# Reading an antibody interface with a DUF4287 domain-containing protein

Target, a DUF4287 domain-containing protein: MSASRVMAPEPPADGAKPKGPASYFASIEKTYGRPVQEWLDLAGERLDEHPHMQVVSWLKSEHGMGHGHANAIVAYVRQARA

Starting antibody Fv: VH: EVQLVQSGAEVKKPGESLKISCKGSGYSFGLSNLGWVRQMPGKGLEWMGIIFLLRLDARYSPSFQGQVTISADKSITTAYLQWSSLKASDTAMYYCARLLLLSENHYWGQGTLVTVSS VL: DIVMTQTPLSSPVTLGQPASISCRSSQSLVLLDGRTGLSWLQQRPGQPPRLLIYDASKRASGVPDRFSGSGAGTDFTLKISRVEAEDVGVYYCMQGIGGRATFGGGTKVEIK

A model of the two together, with the target as the first chain:
């Protein structure tokens, strides 16, 4: 059984902008067309066996993410699991 | 090495169904995505759609929505493009491609020529 | 969708002479990190496309340095400094923002 799935955050009820790594999520979806939930799932699976920077590098090389976007995804998963 | 190997050329009549394939190797197929591109004879490249293989989520260009089905079988690392009823205007070369934004990691299949004639 | 407009449609060139191909996008291709989501593809006769240039100006591995890309925002250029016989083919600009590629109409480079 893998670690629990990290869920993408709900949009803020009052329309406020997300803080921290989640502040990148709208631009991630706009840039790659792939839902943030899939990025979190990819990162979560890799983080079970690999350290932060290896997962960031893998998202960049194998999935074409920019560095800031990849770091935000990995950071969000790690923060949610902390 | 990354390879995308497509099924062979097809000669069909209008109204027939068809399913062509693209087999990926040399990478984590099930964690990636795969697109389909049409090239009509003497014409340019047209994006048809993409499948995000993690959850098998297919997305279509508006021109192709409802015209084709994109699918995959992860157990044999193979994606598919299929028509339920071919038209003569479907005569074209079809490529599968693994394209990554801002990366040199672009990979194309060799193409599958589909000829549909009455 | 982002429309990619490519000129010229055909570029007959004498061997050893330069070729220049223009591409214009209907929207800026600059991403949040400052990189540009513009690629150039080459399709030799009877072959699938292959990547020449990504990020507007970076050559892919194995691409000769006679190929160069430039431009920013919405206006982009591919140059071949000295056309060789192996450069015959059709060239496409491409963008892939939002997981949906769109291509320019293509420019045929041929030897006259």
């Amino acid at each position: 059984m893998s670690a629990s799935r990290v869920m993408a955050p709900e949009p803020p009820a009052d329309g406020a902008k997300p803080k921290g790594p989640a502040s990148y999520f709208a631009s991630i979806e706009k840039t790659y067309g792939r839902p943030v939930q899939e990025w979190l799932d990819l990162a979560g699976e890799r983080l079970d066996e690999h350290p932060h920077m290896q997962v960031v590098s893998w998202l960049k090389s194998e999935h074409g993410m920019g560095h800031g976007h990849a770091n935000a995804i990995v950071a969000y998963v790690r923060q949610a699991r902390a | 090495e990354v390879q995308l190997v497509q099924s062979g050329a097809e000669v069909k009549k209008p109204g027939e169904s068809l399913k062509i394939s693209c087999k990926g190797s040399g990478y984590s197929f099930g964690l990636s995505n795969l697109g389909w591109v049409r090239q009509m004879p003497g014409k340019g490249l047209e994006w048809m759609g993409i499948i995000f293989l993690l959850r098998l989520d297919a997305r279509y260009s508006p021109s192709f929505q409802g015209q084709v089905t994109i699918s995959a079988d992860k157990s044999i690392t193979t994606a598919y493009l299929q028509w339920s009823s071919l038209k003569a205007s479907d005569t074209a070369m079809y490529y599968c491609a693994r394209l990554l934004l801002l990366s040199e990691n672009h990979y194309w299949g060799q193409g599958t020529l589909v000829t549909v004639s009455s | 969708d982002i429309v990619m407009t490519q000129t010229p449609l055909s570029s007959p060139v004498t061997l050893g002479q330069p070729a220049s191909i223009s591409c214009r996008s209907s929207q800026s291709l600059v991403l949040l990190d400052g990189r540009t989501g513009l690629s150039w593809l080459q399709q030799r006769p009877g072959q699938p496309p292959r990547l020449l240039i990504y990020d507007a100006s970076k050559r892919a591995s194995g691409v000769p340095d006679r190929f160069s890309g430039s431009g920013a925002g919405t206006d982009f250029t591919l140059k071949i400094s000295r056309v060789e016989a192996e450069d015959v083919g059709v060239y496409y600009c491409m963008q892939g923002i939002g997981g949906r590629a769109t291509f320019g109409g293509g420019t045929k480079v041929e030897i006259k």

Antibody residues carry H: for the heavy chain or L: for the light chain, and unprefixed residues belong to the target. Numbering is sequential along each chain. Structures and outcomes alike are computer predictions, with binding judged by how a model scores the interface.

The site is largely helical. In the starting design, CDR-H1 and CDR-H2 cover L42 and nearby residues, including R34, E38, D41 and W58. CDR-H3 meets Y32 and the stretch from S61 to H63, while the light chain lies along S27, T31 and Y32. Each trial is compared with its parent, the best design so far.

## CDR-L3 at T31 and CDR-H2 at L42

Trial 1 makes the replacement L:G98R, which scores about level with the parent and is not kept. The glycine forms a backbone-to-backbone hydrogen bond with T31, whereas the arginine only grazes T31, Y32 and G33. Elsewhere, H:L31 gains contact with E45 and R46, which may offset the lost bond.

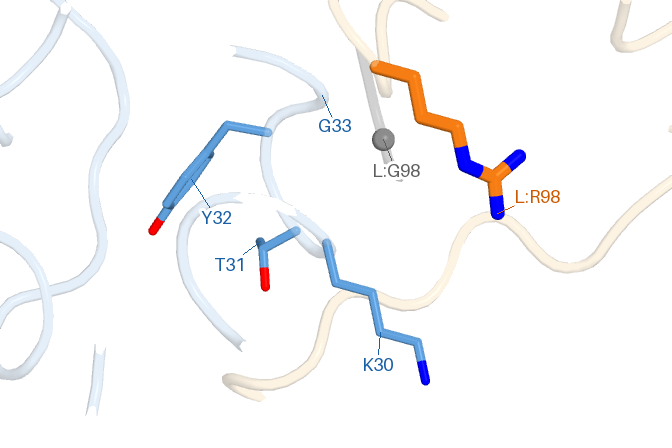
L:G98R beside K30, T31, Y32 and G33, with the old side chain in gray, the new one in orange and target residues in blue. In every panel, a dashed line is a polar contact in that particular model; the text goes by what most predictions agree on, which may be fewer bonds.

In trial 2, H:L54W is predicted to weaken binding greatly. The leucine rests against D41 and L42, but the tryptophan variant cannot be placed reliably, so its contacts are unknown. A plausible inference is that the large indole ring does not fit where leucine does.

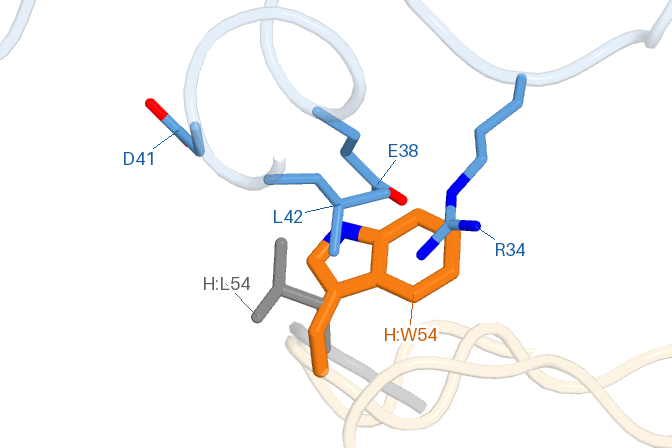
H:L54W laid onto the parent's pose, near R34, E38, D41 and L42.

Trial 3 combines H:L54Q with L:G98Q and scores far below the parent. Glutamine puts a polar amide where leucine meets D41 and L42, and adds a side chain to the glycine bonded to T31. No dependable pose emerges, and the loss cannot be assigned to either replacement alone.

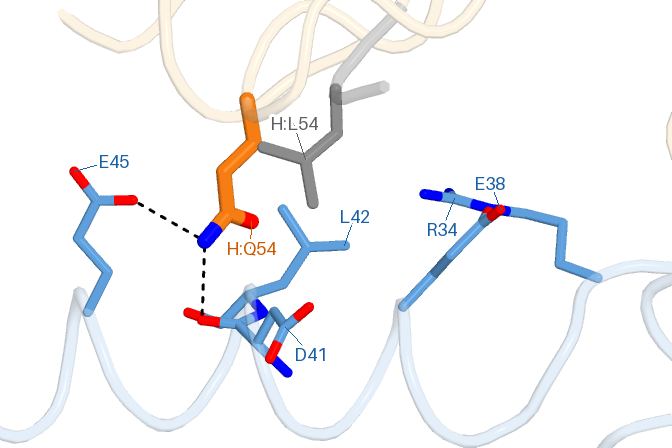
H:L54Q with R34, E38, D41, L42 and E45.

Trial 4, L:G98H, is predicted to impair binding severely. The pose is too uncertain to show what becomes of the T31 hydrogen bond. Since arginine is tolerated here, size alone is an unlikely cause; a rigid ring close to the backbone may be harder to accommodate than a flexible chain.

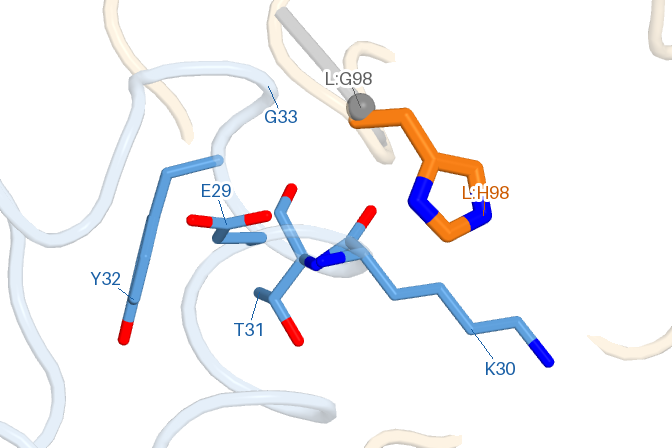
L:G98H superimposed on the parent's pose, alongside E29 through G33.

Pairing H:L54Q with L:G98H in trial 5 gives a variant predicted to bind far more weakly. Both the leucine at L42 and the glycine at T31 are replaced, and again the binding geometry is unresolved. The histidine is very harmful by itself, so this result says little about H:Q54. The starting design remains the parent.

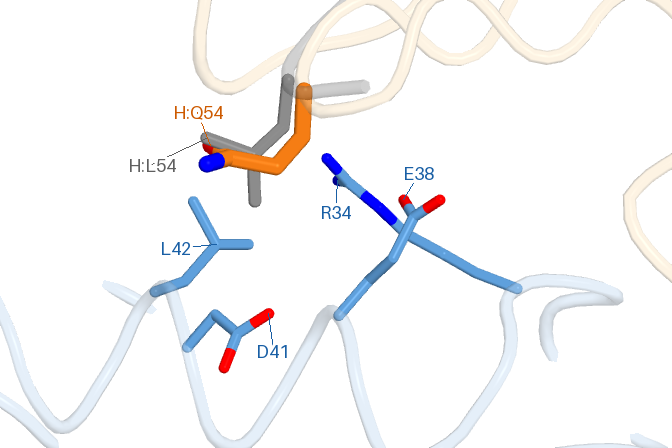
H:L54Q overlaid on the parent's pose, with R34, E38, D41 and L42.

## CDR-H1 facing E45 and R46

Trial 6 introduces H:S28E, which is predicted to strengthen binding. The serine has no lasting contact with the target, while the glutamate forms a salt bridge with R46. Its greater reach and negative charge probably let an idle position engage this arginine. H:S28E is carried forward.

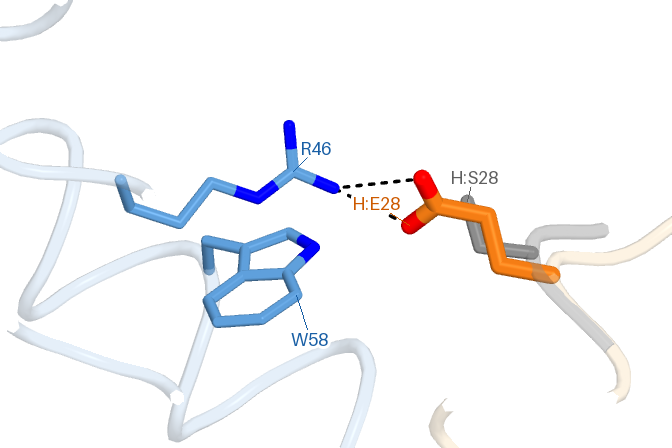
H:S28E with R46 and W58.

In trial 7, H:L31K and H:L102V together score above the parent. H:L31 makes nonpolar contact with L42 and W58. The lysine gives up W58 but stays against L42, adding a salt bridge with E45 and a hydrogen bond from its backbone to R34, although it also lies near the like charge of R46. Lysine plausibly suits this mixed surface because it has a hydrocarbon stem and a charged tip. In CDR-H3, neither H:L102 nor H:V102 contacts the target steadily. The contacts point toward the lysine, but no variant separates the replacements, and both are kept.

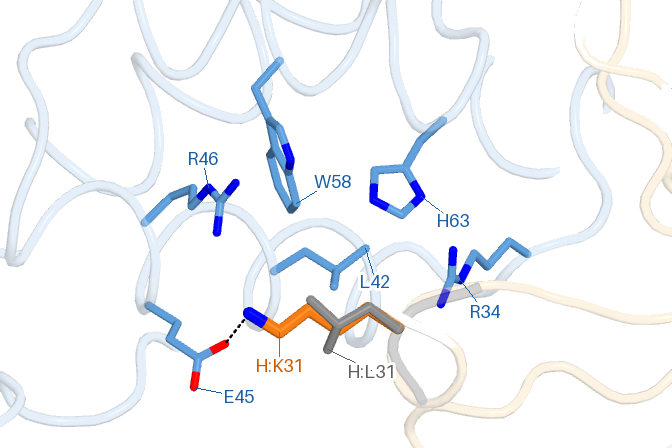
H:L31K among R34, L42, E45, R46, W58 and H63.

## The light chain and CDR-H3 around T31 and G64

Trial 8, L:G98F, is predicted to be very harmful. In this parent, the glycine backbone hydrogen bonds to the backbones of K30 and T31. Phenylalanine retains the T31 bond and leans against K30, but its surroundings suffer: L:G99 loses its backbone bond with Y32, and H:L101 and L:L31 lose their packing against T31. As with histidine, a ring seems to fit poorly, perhaps displacing neighboring loops. The glycine stays.

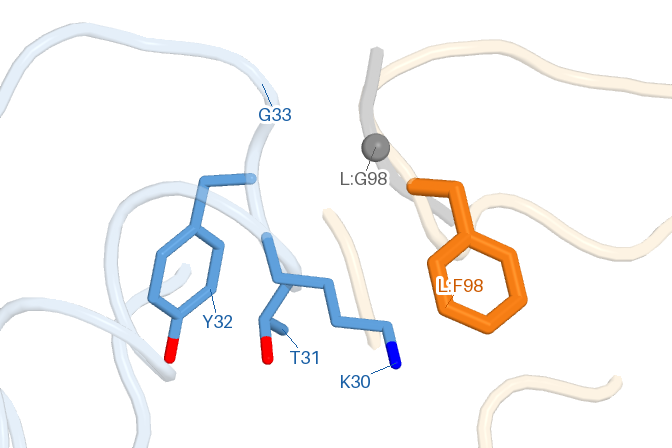
L:G98F next to K30, T31, Y32 and G33.

Trial 9 reverses a CDR-L1 charge with L:R35D and is predicted to improve binding. The arginine only skims Y32, G64, M65 and G66, and the aspartate has similarly faint contact with G66 and H67. The clearer changes lie in CDR-H3, where H:L100 settles against E62, H:S103 hydrogen bonds to the S61 backbone and H:N105 bonds to E62. Meanwhile, the bonds from H:K31 to R34 and L:G99 to Y32 disappear, as does the contact of H:L101 with T31. Removing the long, positive side chain may let CDR-H3 seat better. This variant becomes the parent.

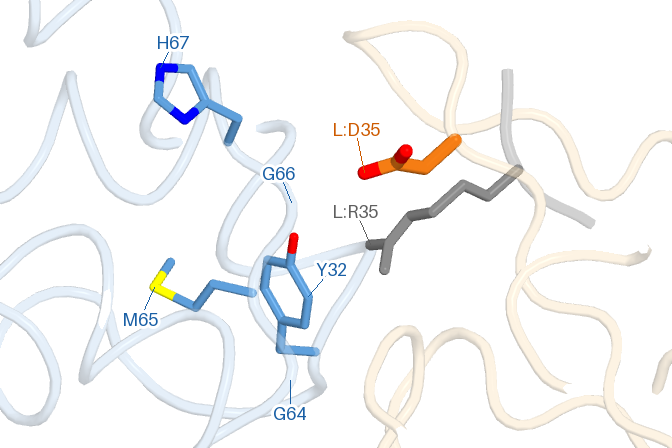
L:R35D with Y32 and G64 through H67.

With H:S103Q, trial 10 leaves predicted binding essentially unchanged. Serine touches S61 and bonds to its backbone, whereas glutamine merely brushes K60 and G64. H:L100 and H:N105 lose their E62 contacts, but the bonds from H:K31 to R34 and L:G99 to Y32 return, suggesting a roughly even trade. The serine is retained.

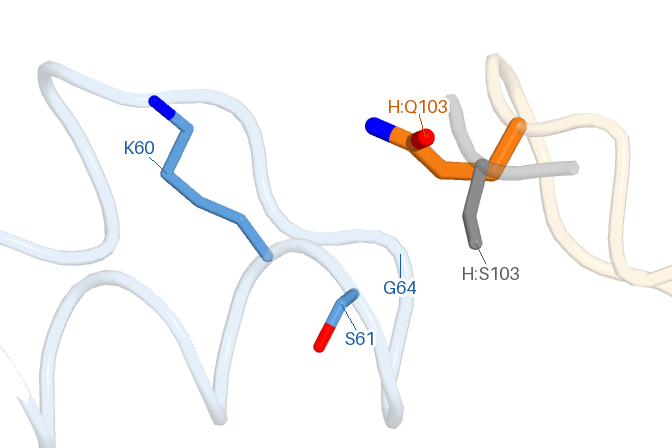
H:S103Q near K60, S61 and G64.

Trial 11 places L:G96F in CDR-L3, and the replacement is predicted to be helpful. Glycine and phenylalanine both make only marginal contact with T31, so the contacts do not explain the gain. L:G96F is carried forward.

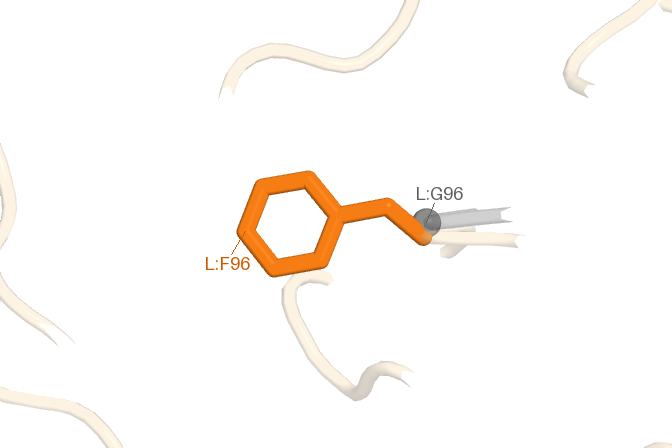
L:G96F, with no target residue close enough to be drawn.

## CDR-H2 between E38 and L42

In trial 12, H:L54S scores below the parent and is dropped. Here the leucine lies against E38 and L42. Serine exchanges that packing for a hydrogen bond to E38, and H:R55 gains a salt bridge with the same glutamate. These polar contacts apparently fail to repay the lost nonpolar surface. Taken with the tryptophan result, this suggests a preference for a medium-sized hydrophobic side chain.

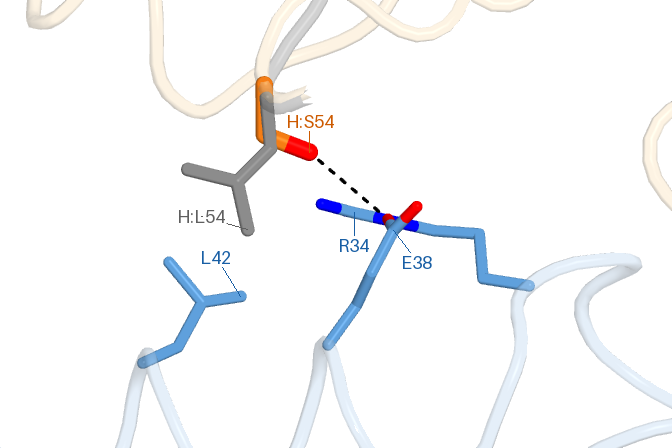
H:L54S with R34, E38 and L42.

## The light chain at T31 and G68

Trial 13 tests L:G98D, which is predicted to be harmless but brings no gain, so the parent stands. Aspartate preserves the backbone bond with T31. Elsewhere, H:R55 gains a salt bridge with E38, L:L32 shifts from Y24 to S27, and L:D33 loses its bond to the G68 backbone. Both charges are thus tolerated in place of L:G98, albeit in different parents, so shape probably matters more than charge.

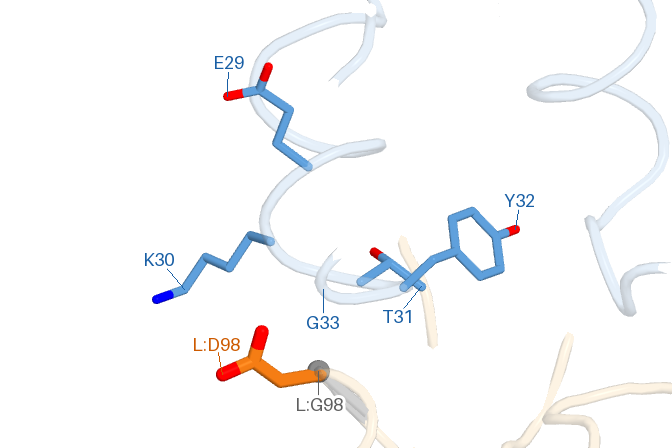
L:G98D beside E29 through G33.

The neighboring replacement L:I97S, in trial 14, scores about the same as the parent and is not adopted. Isoleucine and serine alike scarcely reach K30 and T31, so this side chain probably contributes little to the interface.

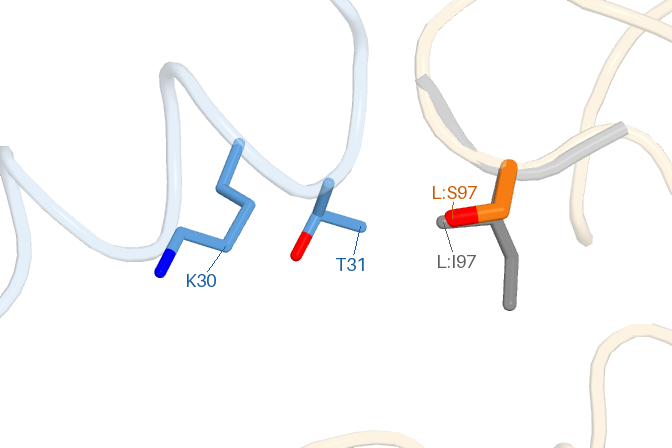
L:I97S with K30 and T31.

In trial 15, L:D33E is predicted neither to strengthen nor to weaken binding appreciably. The aspartate sits against G66 and hydrogen bonds to the backbones of H67 and G68. Glutamate, longer by a methylene, keeps only the G68 bond, while L:L32 gains contact with G68, perhaps in compensation. The aspartate remains.

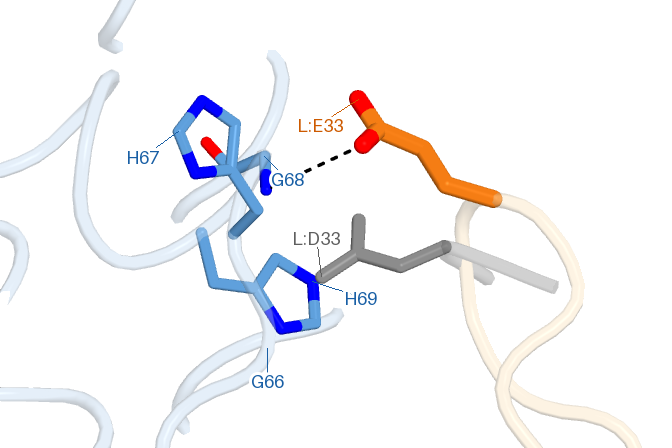
L:D33E alongside G66, H67, G68 and H69.

## The whole interface

The best design is the variant from trial 11. It carries H:S28E, H:L31K, H:L102V, L:R35D and L:G96F, has a confidently modelled interface, and scores far above the start.

Final design: VH: EVQLVQSGAEVKKPGESLKISCKGSGYEFGKSNLGWVRQMPGKGLEWMGIIFLLRLDARYSPSFQGQVTISADKSITTAYLQWSSLKASDTAMYYCARLLLVSENHYWGQGTLVTVSS VL: DIVMTQTPLSSPVTLGQPASISCRSSQSLVLLDGDTGLSWLQQRPGQPPRLLIYDASKRASGVPDRFSGSGAGTDFTLKISRVEAEDVGVYYCMQFIGGRATFGGGTKVEIK

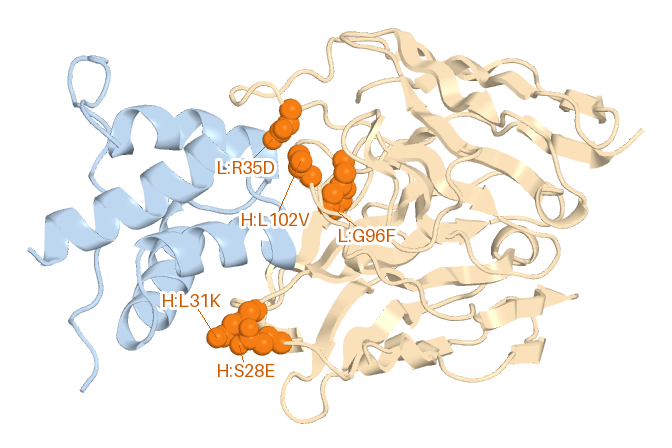
The final complex, with the target in pale blue, the antibody in pale orange and side chains that differ from the start as orange spheres.

Against this target, the predictions favor complementary charges around a nonpolar contact at L42. That means an acid at H:E28 for R46, a medium hydrophobic side chain at H:L54, and probably a long base at H:K31 for E45, though this is tested only together with H:V102. They also favor aspartate over arginine at L:D35 and phenylalanine over glycine at L:F96, despite little direct contact.

Several untested positions also carry the modelled interface. The aromatic H:F52 covers G33 and R34, H:R59 bonds to the G33 backbone, and H:R98 pairs with E62. The leucines H:L100, H:L101 and L:L32 supply packing at H63, Y32 and Y24, respectively, and the polar H:N105 bonds to S61 and E62. Among tested positions, H:S103 and the acidic L:D33 hydrogen bond to the target backbone, and lengthening either brings no predicted benefit.

At L:G98, glycine suffices for the backbone bond with T31, and arginine or aspartate is tolerated. The predictions argue against histidine or phenylalanine there, against tryptophan or serine in place of H:L54, and against glutamine at both positions together.